A phenylalanine on a helix of the target, a VapC family toxin of a type II toxin-antitoxin system from the Bacteroidota/Chlorobiota group, lay amid the side chains of a 92-residue minibinder. All structures and binding effects described here were computed, and none was measured.

Target sequence: MVHVSFVTELELLGYPRITGQEDKLIRNFLNDCVVIDLNGQIKNKAVQFRRQYGLKLPDCIIAATACYLGIPIFSADTDFLPVKEIDLMAYKRS

Starting binder sequence: QNAENYIDLVYEDPDTLVVYVGRRPRRRVRLDEGVAEGTKRRIVEAIAEVFGTRARVVRKLLQALRELPYPLAIALLRALARDPFAIERPSQ

The two are predicted to dock like this:
Amino acid sequence: MVHVSFVTELELLGYPRITGQEDKLIRNFLNDCVVIDLNGQIKNKAVQFRRQYGLKLPDCIIAATACYLGIPIFSADTDFLPVKEIDLMAYKRS
Amino acid sequence: QNAENYIDLVYEDPDTLVVYVGRRPRRRVRLDEGVAEGTKRRIVEAIAEVFGTRARVVRKLLQALRELPYPLAIALLRALARDPFAIERPSQ
Repeated sequence: MVHVSFVTELELLGYPRITGQEDKLIRNFLNDCVVIDLNGQIKNKAVQFRRQYGLKLPDCIIAATACYLGIPIFSADTDFLPVKEIDLMAYKRS
Repeated sequence: QNAENYIDLVYEDPDTLVVYVGRRPRRRVRLDEGVAEGTKRRIVEAIAEVFGTRARVVRKLLQALRELPYPLAIALLRALARDPFAIERPSQ
């Protein structure tokens, strides 16, 4: 099962000058994903993460969504390292 | 939470896409070698080899990568790589 944030959906479906055919291909893929919309619980957690850790807003939403679902984050982005509430599967760039 | 059940796409650098199973890099694709359609083919092959094609979501991802113009196919990959949610491998 594939979970994606609504931020991912927005970025892809809002791609500049997207054609109907491209939109259809992307939606066909996303229809088999579980797209996680923003809700009150995710918003509250994103506000908490913004205040406590100073994450950029998209990262706050991504971390809050993972926390809400209880699933890990796989990332090389060191910005997530301080966030104690998430299960970070970090890998190093070298 | 078992990392071995997750497969993820990670940009190691701007020109290197890596397909991970858990914390293990399983395939690397250089994005700066050859032409756009060859690069797409290599990406599709790397994903298919690591993820398999049994899951419908993977087959739809591969179809999108094959059929989308290169700039949008790369945008799709970059969006998925930024998203913290990896593709969960089906139980064996």

That phenylalanine, target F29, was contacted by binder helices 2 and 3, which also reached target L12, Y15, E22, L25, I26 and D32. The binder segment following helix 3 lay near target V2, H3 and V4, while its N-terminal region met target F74, M89 and Y91. Each step applied one or more mutations to the template, the best design up to that point.

The first step, L68->Q, replaced a leucine in the loop between helices 2 and 3 that lay against target E22 and L25. Assuming the binder acquired this mutation, the complex was predicted to be far less stable. The variant could not be placed reliably on the target. A polar amide was probably a poor partner for the hydrocarbon side chain of L25.

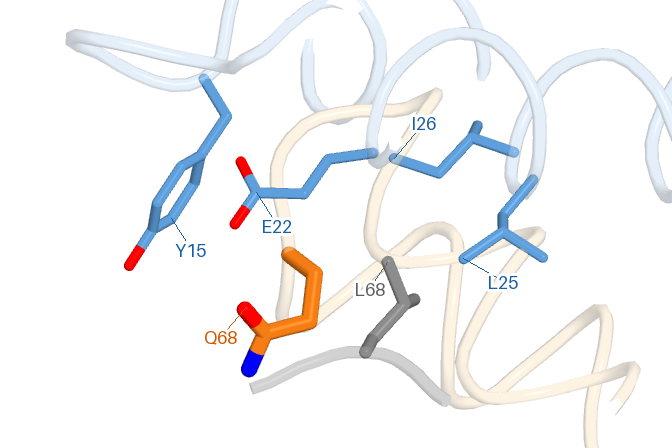
Binder L68->Q laid onto the template's pose near target Y15, E22, L25 and I26, with the old side chain gray, the new one orange and target residues blue. Here and below, any dashes link polar atoms that lie close in one sampled model; the discussion ignores those that don't recur across predictions.

L76->Y altered a helix 3 residue that touched target L12 and F29. Predicted binding by this variant trailed that of the template by a wide margin, and its position on the target was uncertain. Tyrosine is bulkier than leucine and carries a hydroxyl, and either feature may have been unsuited to this nonpolar patch.

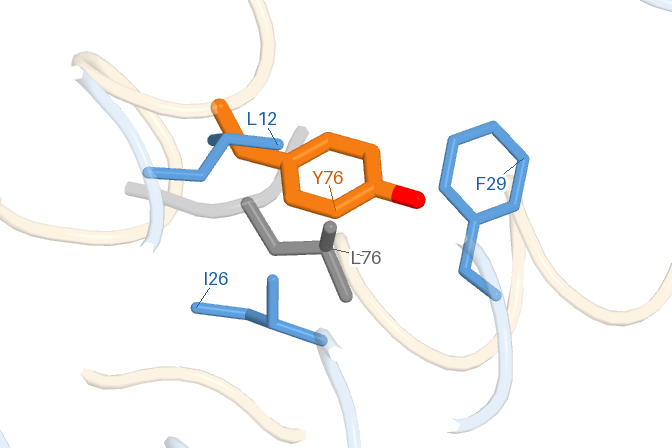
Binder L76->Y with target L12, I26 and F29.

The next step, V57->Q/L61->F, changed helix 2, where the valine contacted target V2, F29 and D32 and the leucine contacted F29. With this pair, computed binding came out much weaker than for the template, and no dependable arrangement emerged. Added polarity at 57 or added bulk at 61 could have disturbed packing around F29, but the effects were not separable.

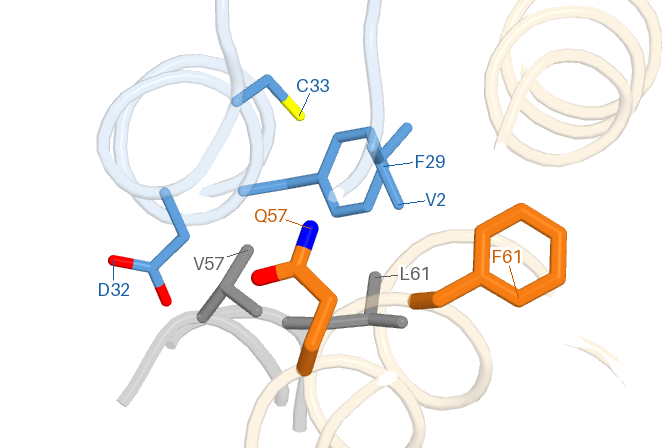
Binder V57->Q/L61->F with target V2, F29, D32 and C33.

Y20->F removed the hydroxyl from a strand 2 tyrosine resting on target Y91. The modelled complex was much less stable with this mutation, and its geometry was unresolved. The template showed no hydrogen bond from this tyrosine to the target, so the contacts did not explain so large an effect.

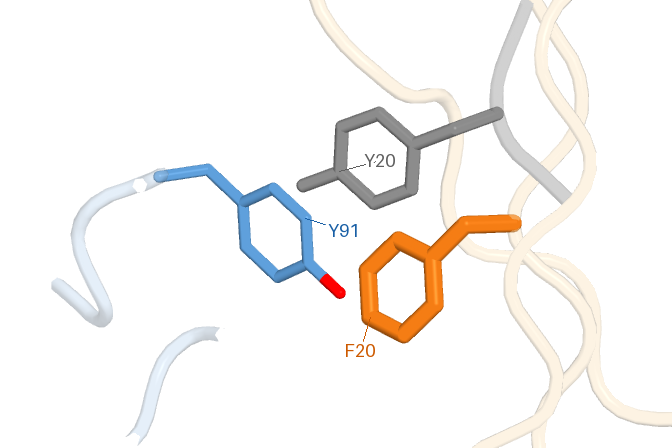
Binder Y20->F laid onto the template's pose beside target Y91.

E67->K/A79->P combined a charge reversal in helix 2, where the glutamate touched target L25, with a change in helix 3, where the alanine touched target L12. The variant's predicted binding fell far behind that of the template, without a trustworthy placement. Proline lacks the amide hydrogen that a helix uses for hydrogen bonding and may have distorted helix 3, although a contribution from the lysine could not be excluded.

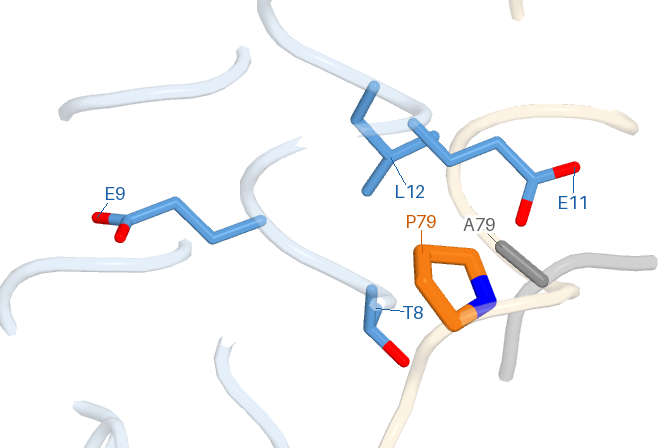
Binder A79->P laid onto the template's pose near target T8, E9, E11 and L12.

L61->W changed only the helix 2 leucine that contacted target F29. With tryptophan there, binding was expected to be far weaker than for the template, and the binder had no well-defined position. Considered alongside the earlier phenylalanine variant, this suggested that the space beside F29 suited the shape of leucine better than that of an aromatic ring.

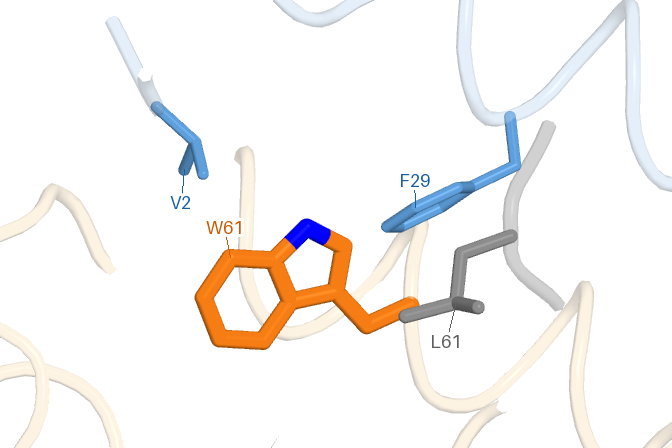
Binder L61->W with target V2 and F29.

L76->Q returned to the leucine lying against target L12 and F29. Given this mutation, the complex was computed to be much less stable, and no credible binding mode was found. Glutamine is close to leucine in size, so bulk alone was unlikely to account for both results at this position. The patch appeared to favor a wholly nonpolar side chain of moderate size.

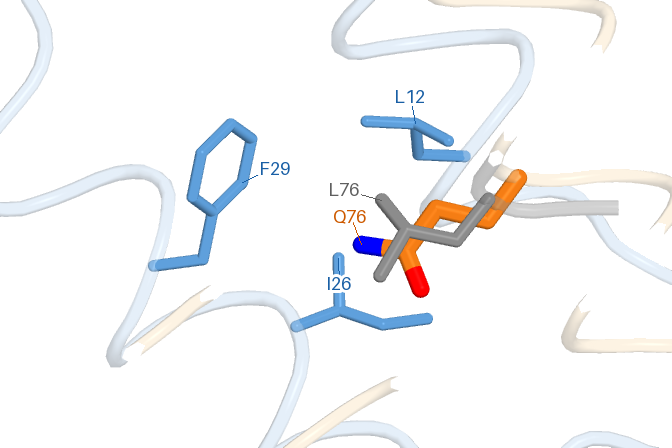
Binder L76->Q with target L12, I26 and F29.

L68->K put a positive charge in place of the loop leucine touching target E22 and L25. Modelled binding by this variant was far below that of the template, and its orientation remained uncertain. Although lysine could in principle have paired with E22, the result matched that for glutamine and suggested that nonpolar contact with L25 mattered more.

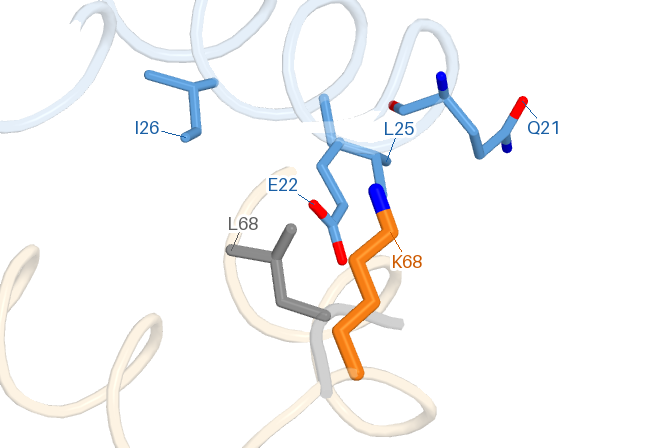
Binder L68->K laid onto the template's pose near target Q21, E22, L25 and I26.

A86->K lengthened a residue in the loop after helix 3, where alanine touched target F74. With this mutation, predicted binding came out stronger than for the template. The lysine retained the F74 contact and also reached target P72. No salt bridge appeared, so the gain probably came from its methylene chain covering more nonpolar surface. This variant became the template.

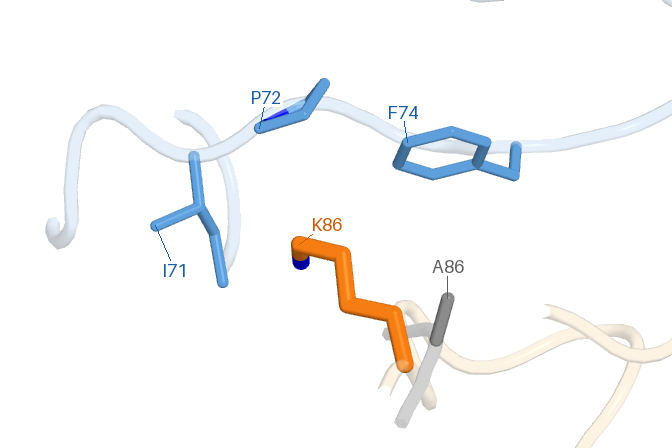
Binder A86->K with target I71, P72 and F74.

Y20->M exchanged the strand 2 ring on target Y91 for a flexible side chain. The complex was predicted to be about as stable as before. Methionine still lay against Y91, which gained contacts with binder V18 and E12, including a hydrogen bond from the latter. Neither the ring nor the hydroxyl therefore seemed essential, leaving the phenylalanine result unexplained. The template was retained.

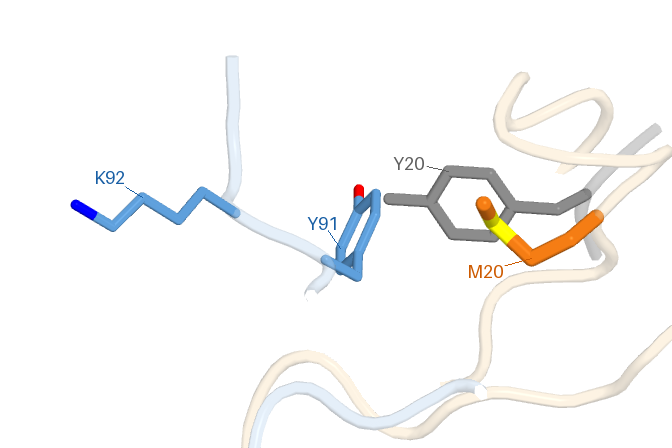
Binder Y20->M with target Y91 and K92.

L61->V/L68->I introduced beta-branched residues in place of the leucines that contacted target F29 and target E22 and L25, respectively. Computed binding by this variant lagged far behind that of the template, and the complex could not be modelled with confidence. Both replacements were nonpolar, which implied that reach or shape also mattered at one or both positions. Neither was tested alone.

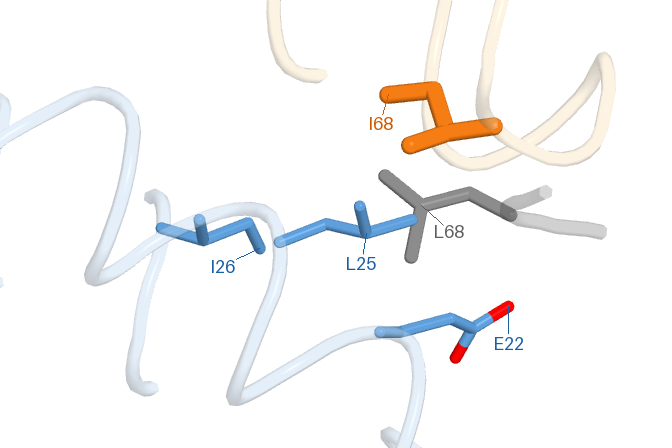
Binder L68->I with target E22, L25 and I26.

E12->Q neutralized a binder strand 1 glutamate that only grazed target K92, R93 and S94. With glutamine, expected binding was about equal to that of the template. The new residue formed a hydrogen bond to R93 involving the backbone, and binder D8 gained one to target Y91. These peripheral bonds may have offered little advantage over bonds to water, and the mutation was not kept.

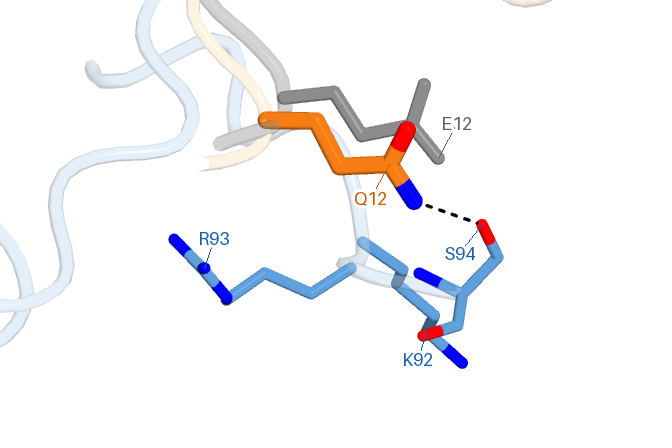
Binder E12->Q with target K92, R93 and S94.

P84->V replaced a proline in the loop after helix 3 that contacted target I62 and I71. Once the binder acquired the valine, the complex was predicted to be far more stable. Valine kept the I71 contact and, in place of I62, met target H3, V4 and A66. Binder F85 gained a backbone-to-backbone hydrogen bond with H3, binder D83 gained a hydrogen bond to target S5, and binder V10 reached target F74. Removing the proline ring probably let the loop settle along the target's first strand, as valine favors an extended backbone. The mutation joined A86->K in the template.

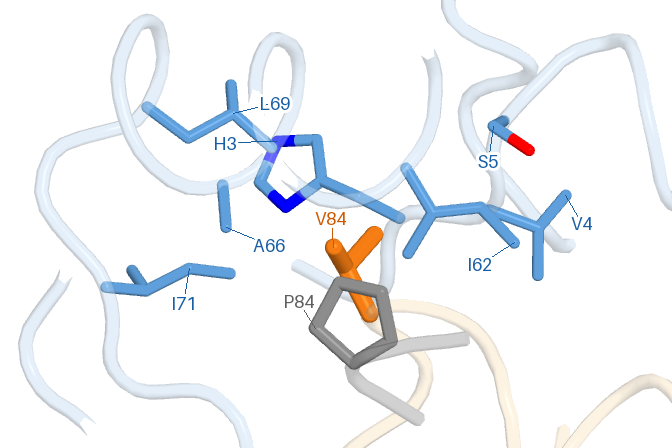
Binder P84->V with target H3, V4, S5, I62, A66, L69 and I71.

D8->V/L68->M changed a strand 1 aspartate lying on target F74 and the loop leucine touching target E22 and L25. Predicted binding by this variant surpassed that of the template. Valine remained on F74, and methionine kept L25 but not E22. Binder E12 gained a backbone-to-backbone hydrogen bond with target S94, while contacts of binder A3, Y6 and V10 with target M89, P72 and F74, respectively, were lost. Valine plausibly suited the aromatic ring better than a carboxylate, and methionine preserved nonpolar character without beta-branching, but neither could be credited alone. Both were carried forward.

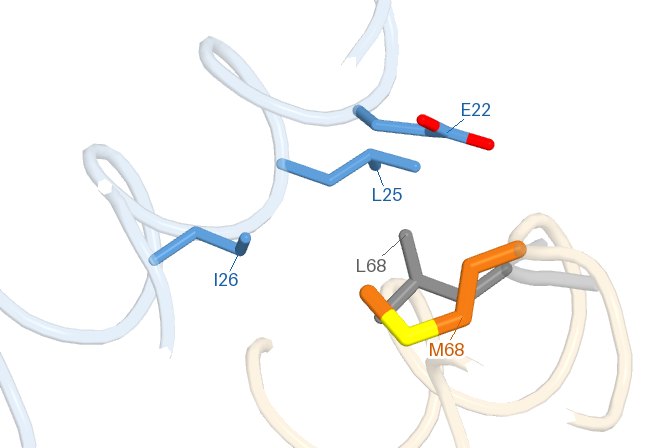
Binder L68->M with target E22, L25 and I26.

T16->N altered a strand 2 threonine in marginal contact with target S94. With asparagine, modelled binding came out much the same as for the template. The amide formed a hydrogen bond to S94, binder E12 gained packing there, and binder R23 bonded to the backbone of target A90. Binder A3 moved from target F74 to M89, and binder I87 lost target V2. Gains and losses may have offset one another, and the template was unchanged.

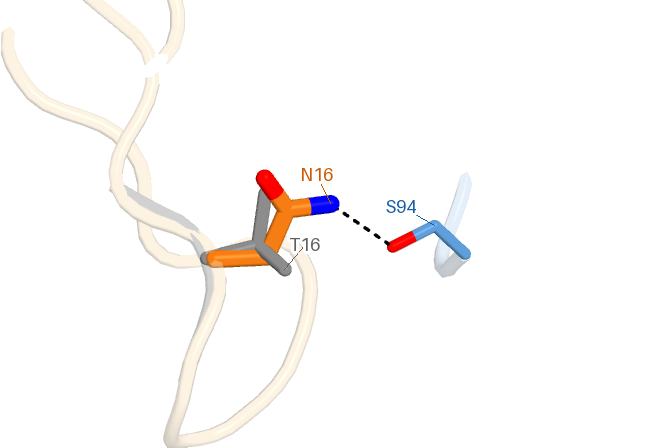
Binder T16->N with target S94.

E67->H replaced the helix 2 glutamate that lay against target L25. The computed complex was about as stable with histidine as without it. The L25 contact persisted, binder A64 replaced Q63 against that residue, and binder R23 bonded to the backbone of target A90, while binder A3 lost target F74. The negative charge at 67 thus appeared dispensable, although this did not settle the role of lysine in the earlier pair. The mutation was not adopted.

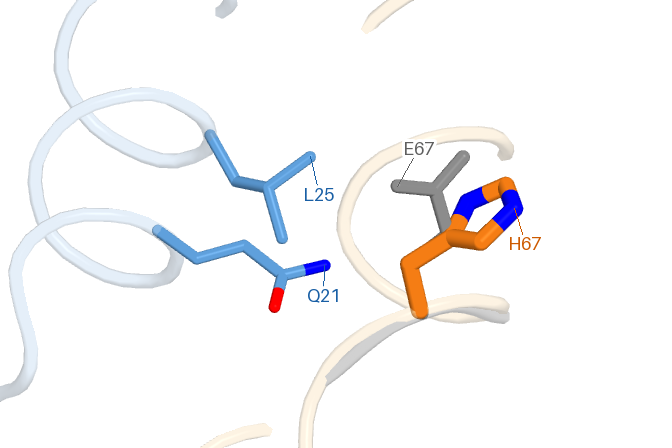
Binder E67->H with target Q21 and L25.

The best design overall carried D8->V/L68->M/P84->V/A86->K. It had a confidently modelled interface and was predicted to bind far better than the starting design.

Final binder sequence: QNAENYIVLVYEDPDTLVVYVGRRPRRRVRLDEGVAEGTKRRIVEAIAEVFGTRARVVRKLLQALREMPYPLAIALLRALARDVFKIERPSQ

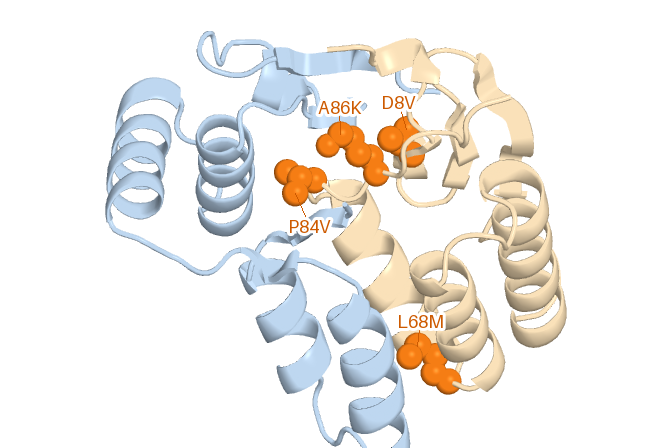
The whole final complex, with the target pale blue, the binder pale orange and side chains differing from the start as orange spheres.

Overall, the predictions favored close nonpolar packing around target F29, L12 and L25, with leucine at binder positions 61 and 76, valine retained at 57, and leucine or methionine at 68. Along the target's first strand they favored valine over proline at binder 84, the largest single gain. Beside target F74 they favored the longer lysine over alanine at binder 86 and, with less certainty, valine at 8. Salt bridges from binder R56 and K60 to target D32, and from binder R82 to target E11, were present in both the starting and final designs but were not tested.

The predictions disfavored polar side chains at binder 68 and 76, tryptophan at 61, tyrosine at 76 and phenylalanine at 20, although methionine was tolerated there. Proline in helix 3 and beta-branched residues at 61 and 68 were suspect, but were tried only in pairs. Variants that mainly added hydrogen bonds near the target's C-terminal end brought no clear predicted benefit.